# Fitting a minibinder to a DUF7673 family protein

A helix faced with alanine, leucine and valine offers a binder a greasy surface but few features to hold it in register. When serine, threonine and glutamate border that surface, the binder must cover the hydrocarbon without stranding polar groups away from water. This site, on a DUF7673 family protein from Gammaproteobacteria, posed both problems.

Target sequence: MKPLTATAALASVLAATDEAETARAHAYQQGMPALIRLLDVARRHSGQSAVVGRFLLGLYNGPENPFDLTSLRALDHSLLEDCLLLLRMDNQPAREIHEYLSNGSVLFAELHQAYGQGGAQ

Starting binder, 91 residues: SKHAEVRKKQKQFLVDMKTMIKALEEGEKFSLAELQEIAQAFNKYFNIIKGLSKNLLSLDPEIKELWEEIQKEHKKLMKLLEKAIEAVKAQ

Predicted structure:
């Protein structure tokens, strides 16, 4: 419905804001634990660690860190589910992925050293 | 679709901003508290719609055009609200 009054326009904007914040809160509730788990896995020395690390770098800086989606086939089911939860949170980004954590810049710099394209940076 | 949903939200926000701009230009009276609430609400949603629009600009020409119009109308609205707030405070 097209608002015709200042009061209706304000109400429309407030309702739109509430809808957006509700959706973001839900995605955050599920996505933050997933991010923490994935970061923990990426710091290990398993074969799945490299896949997870490159996935995280792709979300951090896609143009510099292209990600081969078929590599997700190597992940345990729970890790794949965590990737999906993180994608849902990142799909409506309130922040860049590293900004969700106070030490996020350091953590992602470590990931870049370990898994970044070219390897020697 | 996500593109259609974003375009719908952009169009509604444009209607809302243009309605408020018209009310302010026609001299509708608002208290200081009302003006501050209006400014806060429209600024907050502007940032939300900016985030929703950002990564679609290169992919959807209509989203790009609507986003450019949103920036124009938002700037106009904030200027009118600032002027109205200053006028009320001077009383």
């Amino acid at each position: 419905m097209k608002p015709l009054t200042a009061t209706a326009a304000l109400a429309s904007v407030l309702a739109a804001t509430d809808e957006a914040e509700t959706a973001r809160a839900h995605a955050y509730q599920q996505g933050m634990p997933a991010l923490i788990r994935l970061l923990d896995v990426a710091r290990r020395h398993s074969g799945q660690s490299a896949v997870v690390g490159r996935f995280l770098l792709g979300l951090y800086n896609g143009p510099e860190n292209p990600f081969d989606l078929t590599s997700l086939r190597a992940l345990d089911h729970s890790l794949l589910e965590d990737c999906l939860l993180l994608l849902r949170m990142d799909n409506q980004p309130a922040r860049e992925i590293h900004e969700y954590l106070s030490n996020g810049s350091v953590l992602f710099a470590e990931l870049h050293q370990a898994y970044g394209q070219g390897g020697a940076q | 679709s996500k593109h259609a949903e974003v375009r719908k939200k952009q169009k509604q926000f444009l209607v809302d901003m243009k309605t408020m701009i018209k009310a302010l230009e026609e001299g509708e009276k608002f208290s200081l508290a009302e003006l501050q609430e209006i400014a806060q609400a429209f600024n907050k949603y502007f940032n939300i719609i900016k985030g929703l629009s950002k990564n679609l600009l290169s992919l959807d020409p209509e989203i790009k055009e609507l986003w450019e119009e949103i920036q124009k109308e938002h700037k106009k609205l904030m200027k009118l609200l600032e002027k109205a707030i200053e006028a009320v405070k001077a009383q």

All structures and changes in binding here were computed from modelled interfaces, and none was measured.

The starting binder laid its first two helices against the target helix, with binder F13, M20, F30, I38, F42, Y45 and I48 covering the stretch from target A6 to A20. At the margins, binder K44 and K54 formed salt bridges with target E21 and E96. Each mutant was made from, and compared with, the best binder so far, called the baseline. Substitutions always refer to the binder.

## 1. E28L+Y45V

E28L+Y45V ranked worse and was discarded. Binder Y45 had covered target V13, A16 and T17, whereas valine reached only V13, and binder E37 and F42 slipped off target L10. Loop position 28 merely grazed target A6 with either side chain, so the shortening at 45 was the likelier cause.

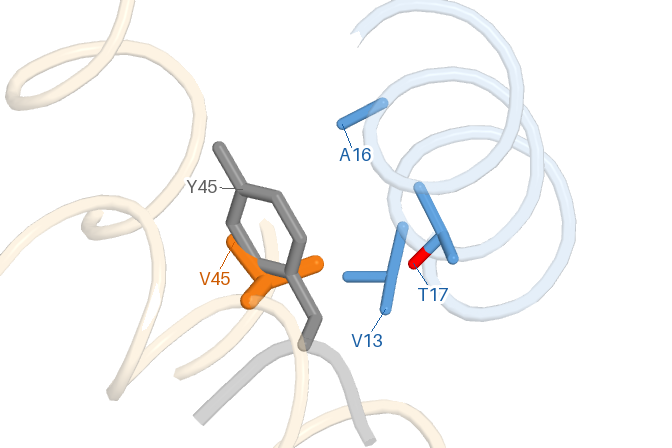
Y45V beside target V13, A16 and T17, with the old side chain gray, the new one orange and target residues blue. Dashes in these pictures mark polar contacts in a single prediction; the text goes by what most predictions agree on, which may be fewer bonds.

## 2. D16M+A41F

Predicted binding was far weaker for D16M+A41F. Binder D16 had rested on target A9 and V13 while hydrogen bonding to S12, and binder A41 had touched target L14. The mutant could not be placed reliably, so no new contacts were available to explain the loss or assign it to either substitution.

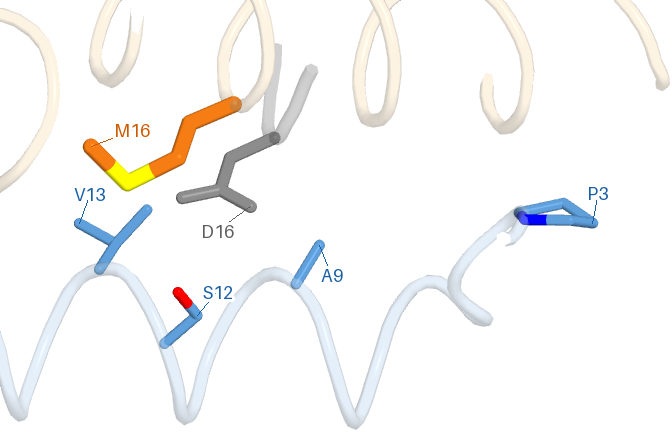
D16M near target A9, S12 and V13.

## 3. Q12E+E37F

Q12E+E37F ranked about level with the baseline, which was retained. Binder position 12 gave up a marginal contact with target S12. Phenylalanine at 37 kept target L10 and added L14, but binder A41, F42 and Y45 lost their packing on target L14, A9 and V13, respectively. Gains and losses may have cancelled.

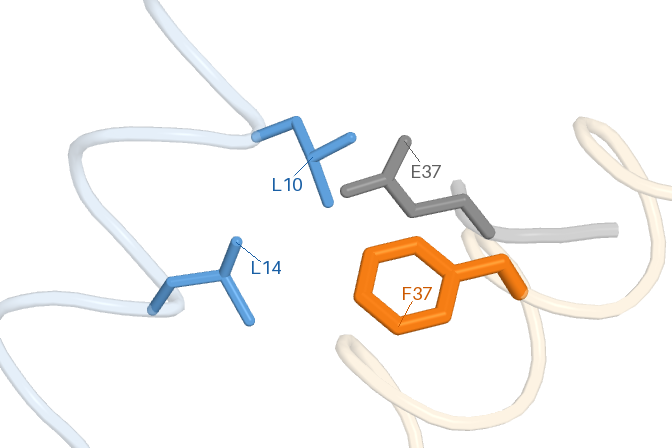
E37F beside target L10 and L14.

## 4. F30H+A41L

Predicted affinity hardly moved with F30H+A41L, and neither substitution was kept. Leucine at 41 spread across target L10, V13, L14 and T17, where alanine had met only L14. Histidine at 30, however, largely relinquished target A6, and binder E37 and F42 lost some packing. Wider coverage by one residue did not ensure a better interface overall.

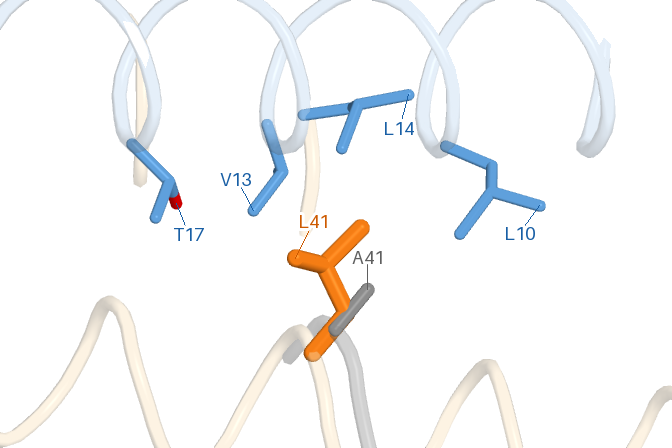
A41L among target L10, V13, L14 and T17.

## 5. D16N+E37L

D16N+E37L was computed to be roughly neutral and was set aside. Asparagine, close to aspartate in shape, preserved the packing on target A9 and V13 and the hydrogen bond to S12. Leucine at 37 met target L10 as glutamate had. Neither contact appeared to need a negative charge.

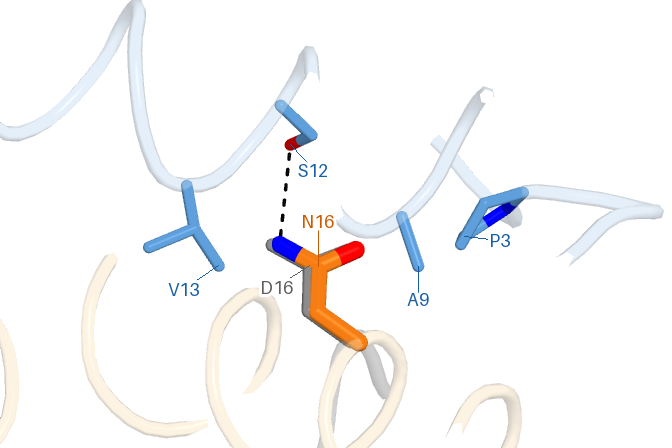
D16N beside target A9, S12 and V13.

## 6. G51W

Predicted affinity rose with G51W, which became the baseline. Glycine, in the binder's second helix, had made no lasting contact. Tryptophan lay along target loop residues P93, A94, R95 and E96 and hydrogen bonded to the A94 backbone. An indole offers both a broad face and an NH donor, which probably suited a loop presenting a proline ring and exposed peptide groups.

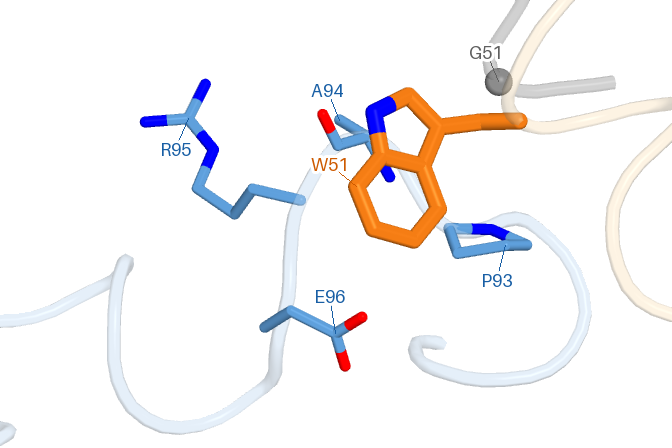
G51W beside target P93, A94, R95 and E96.

## 7. E37Y

E37Y left predicted binding essentially unchanged and was not adopted. Tyrosine retained target L10 and reached L14, but binder A41 lost its own contact with that leucine. Like phenylalanine before it, the ring seemed to take over surface that was already covered.

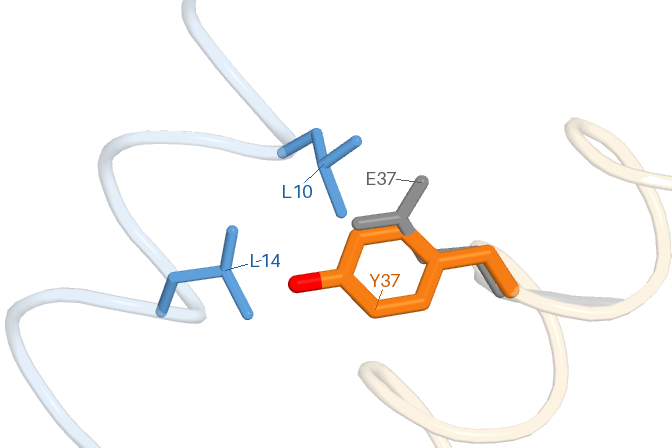
E37Y beside target L10 and L14.

## 8. I48A+K54F

By the model, I48A+K54F was less likely to bind. Alanine at 48 could not reach target T17 and A20 as isoleucine had, and phenylalanine at 54 surrendered the salt bridge to target E96 without finding another partner. Either loss could have accounted for the decline.

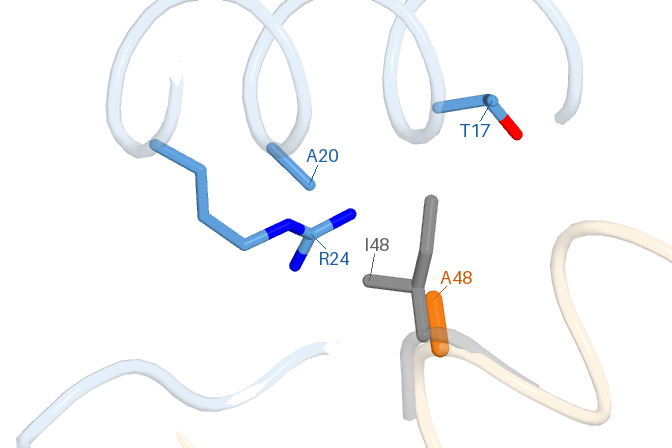
I48A near target T17, A20 and R24.

## 9. E37F+W51G

E37F+W51G was computed to be unfavorable. Returning to glycine erased the tryptophan's packing and hydrogen bond at the target loop. Phenylalanine at 37 again added target L14, while binder A41 lost that residue and binder I38 lost target L10. Since rings at 37 had been tolerated earlier, the missing indole probably mattered more.

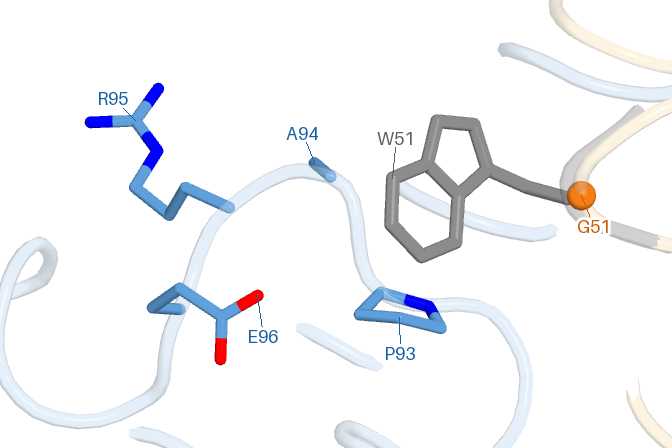
W51G beside the target loop from P93 to E96.

## 10. A23Q+N47H

The ranking stayed about the same for A23Q+N47H, and the baseline stood. Glutamine at 23 firmed up a faint contact with target A6 and hydrogen bonded to T5, while histidine at the previously idle position 47 bonded to the target A94 backbone. Binder T19, however, lost a hydrogen bond to the target P3 backbone, and some packing went too. Hydrogen bonds at an interface's rim often gain little because they replace bonds to water.

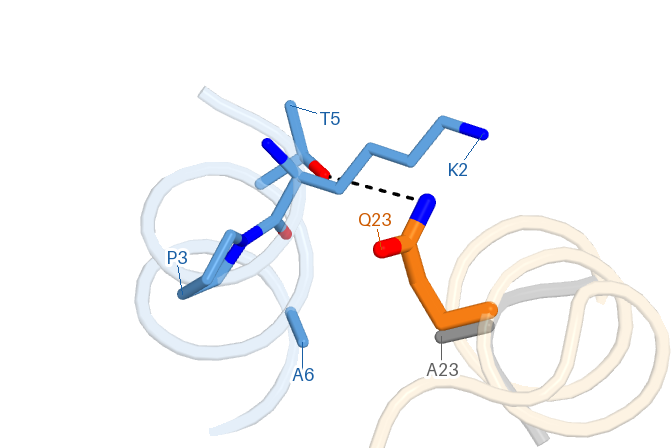
A23Q near target P3, T5 and A6.

## 11. Q12N

Q12N made no appreciable difference to predicted affinity and was not kept. Glutamine had only brushed target P3 and S12, and the shorter asparagine held neither. There was apparently little to lose.

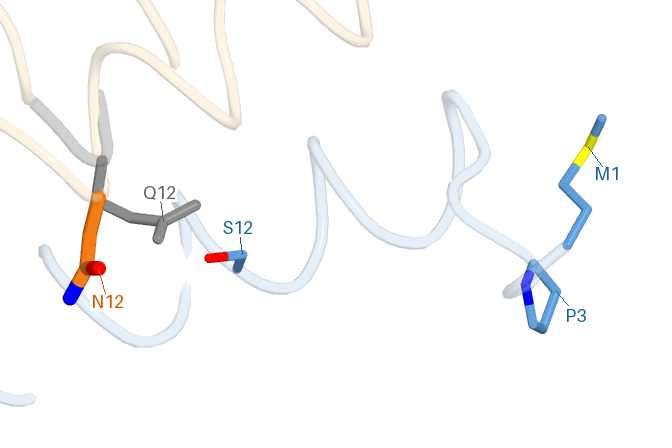
Q12N near target M1, P3 and S12.

## 12. D16I+W51H

Predicted affinity fell with D16I+W51H. Isoleucine at 16 touched target A9 and S12 but left V13 and could not hydrogen bond to the serine. Histidine at 51 kept target P93 and A94, including the backbone bond, but its smaller ring missed R95 and E96. Binder F42 also lost packing, and both substitutions may have contributed.

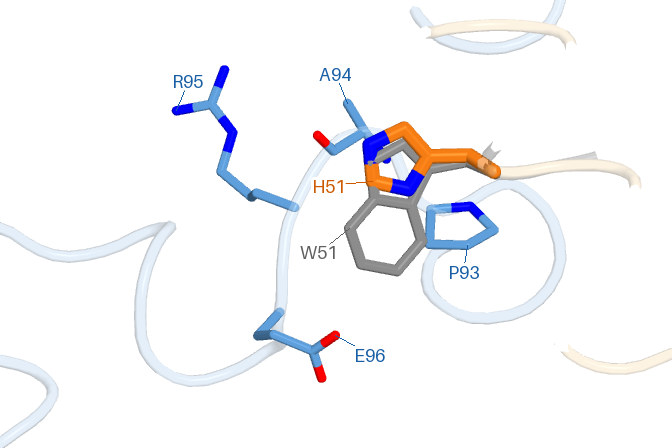
W51H beside target P93, A94, R95 and E96.

## 13. Q12E+D16A

Q12E+D16A ranked worse than the baseline. Alanine at 16 retained only target A9, losing V13 and the bond to S12. Farther away, binder W51 shifted toward target Q92 and off A94, R95 and E96. Position 12 lost only glancing contacts and had tolerated glutamate before, which pointed to D16A.

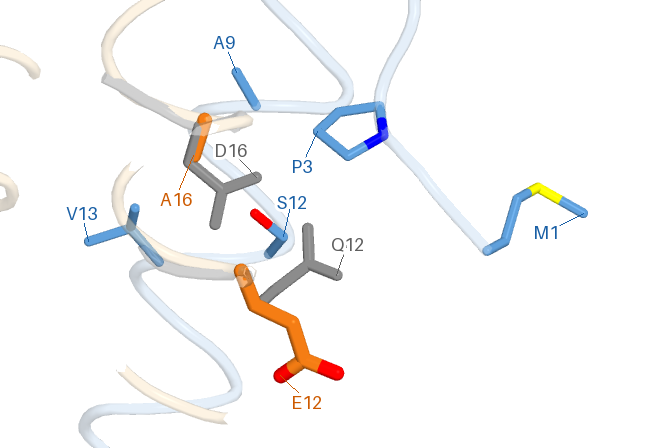
D16A and Q12E near target P3, A9, S12 and V13.

## 14. F42L

With F42L, predicted binding was weaker. Phenylalanine had sat on target A9, L10 and V13, at the heart of the nonpolar face, whereas leucine made no persistent contact. Binder M20 picked up target A9 and L10, but binder W51 lost much of the target loop. Hydrophobicity alone was apparently insufficient without the ring's reach.

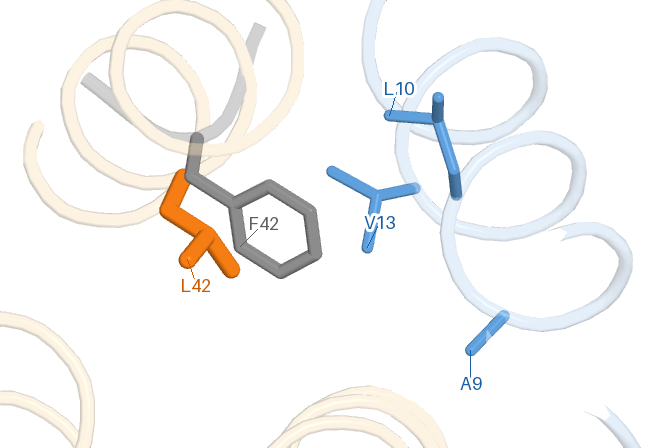
F42L beside target A9, L10 and V13.

## 15. T19W+Y45N

T19W+Y45N was computed to be strongly unfavorable. Tryptophan at 19 kept target T5 but lost A9 and threonine's bond to the P3 backbone, while asparagine at 45 lost target A16. The whole binder shifted, drawing its W51 off target P93 and A94. Excess bulk at 19, insufficient length at 45, or both could have been responsible.

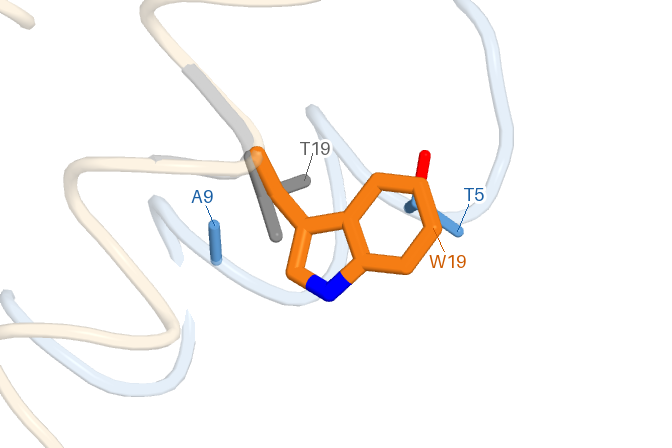
T19W near target T5 and A9, with the old binder laid onto the new pose.

## 16. K2R+D16N

K2R+D16N ranked better, and both substitutions joined G51W in the baseline. Lysine at 2 had only skimmed target N91 in the preceding baseline, whereas arginine hydrogen bonded to it. Asparagine at 16 reproduced aspartate's contacts, as in the neutral mutant 5. Arginine's long, donor-rich side chain was therefore the more plausible source of the gain, although it was never tested alone.

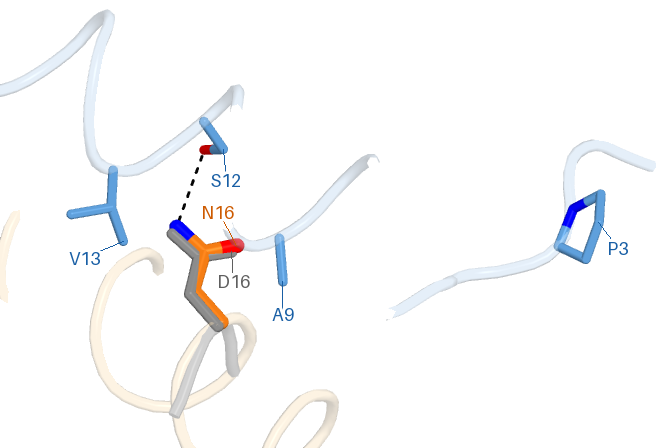
D16N with target P3, A9, S12 and V13.

## 17. W51G

W51G alone lowered predicted affinity. The packing from target P93 to E96 disappeared along with the bond to the A94 backbone, and no other contact changed. This clean reversal supported the reading of mutant 6, and tryptophan stayed.

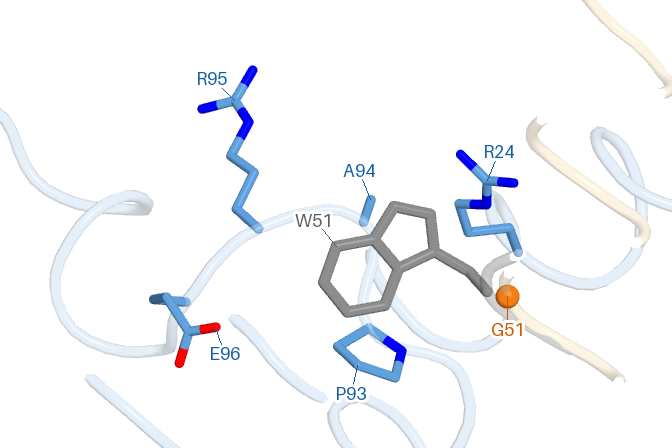
W51G near target R24 and the loop from P93 to E96.

## 18. Y45Q+L52A

By the model, Y45Q+L52A was more likely to bind, and it became the baseline. Glutamine preserved tyrosine's packing on target V13 and A16 and added hydrogen bonds to the side chain and backbone of T17. It seemed to combine a polar tip with the length that valine and asparagine had lacked. Position 52 had no stable target contact before or after, but an indirect contribution from L52A could not be excluded.

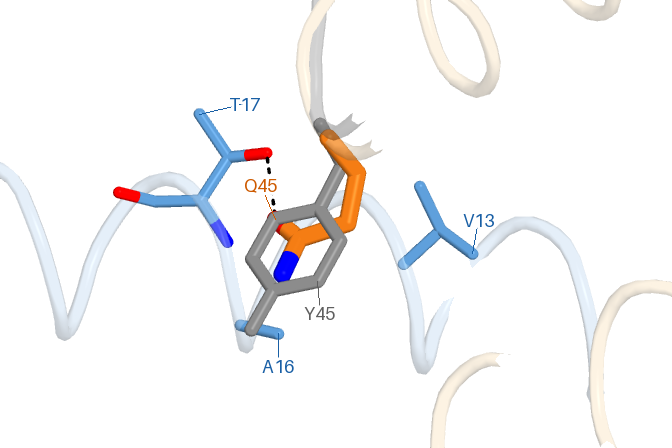
Y45Q beside target V13, A16 and T17.

## 19. N16D+W51G

Predicted affinity fell sharply with N16D+W51G. Aspartate kept asparagine's contacts, but glycine left only a trace of contact with target P93, and binder Q45 lost target A16 and its bond to the T17 backbone. The fall exceeded that for W51G alone. Because the baseline also differed, the extra cost could not be assigned to the restored charge at 16.

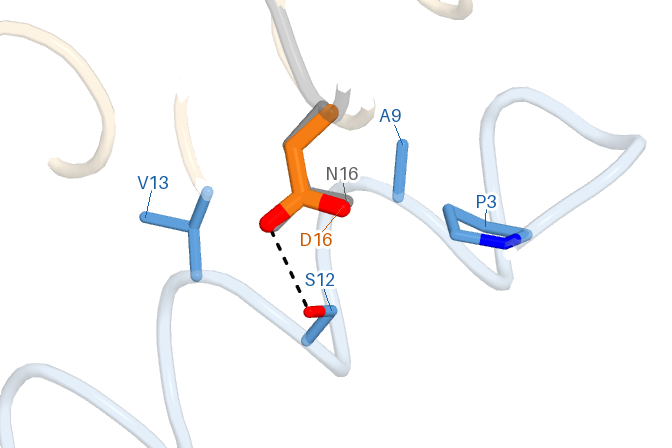
N16D beside target A9, S12 and V13.

## What the target wants from a binder

The best design was mutant 18, carrying K2R+D16N+Y45Q+G51W+L52A. It ranked far better than the start, and its interface was predicted with confidence.

Final sequence: SRHAEVRKKQKQFLVNMKTMIKALEEGEKFSLAELQEIAQAFNKQFNIIKWASKNLLSLDPEIKELWEEIQKEHKKLMKLLEKAIEAVKAQ

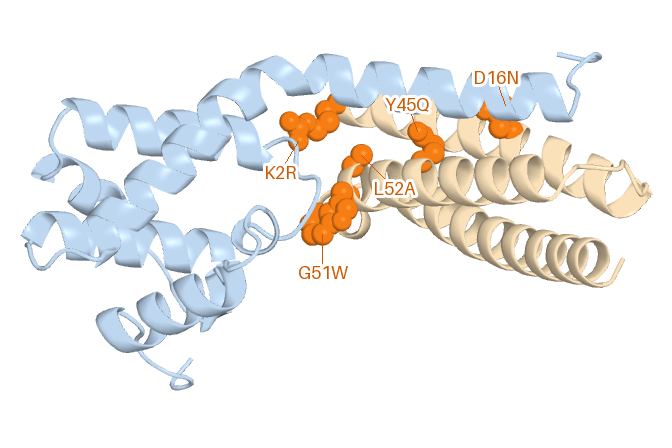
The final complex, with the target pale blue, the binder pale orange and side chains that differ from the start as orange spheres.

The predictions favored a binder that covered the nonpolar helix and also engaged the target loop. Tryptophan at binder position 51 had the clearest support, and phenylalanine at 42 was preferred to leucine over target L10 and V13. Paired substitutions suggested matching the surrounding polar groups with arginine at 2 for target N91, asparagine or aspartate at 16 for target S12, and glutamine at 45 for target T17. They also argued, without separating individual effects, for keeping binder T19, I48 and K54.

The predictions disfavored shrinking the rings at binder positions 42 and 51, as well as mutants with nonpolar residues at 16, short side chains at 45 or tryptophan at 19. Larger hydrophobic groups at 37 and extra hydrogen bonds from 23 and 47 brought no evident benefit. The favored mutants added contacts while leaving the rest of the interface in place.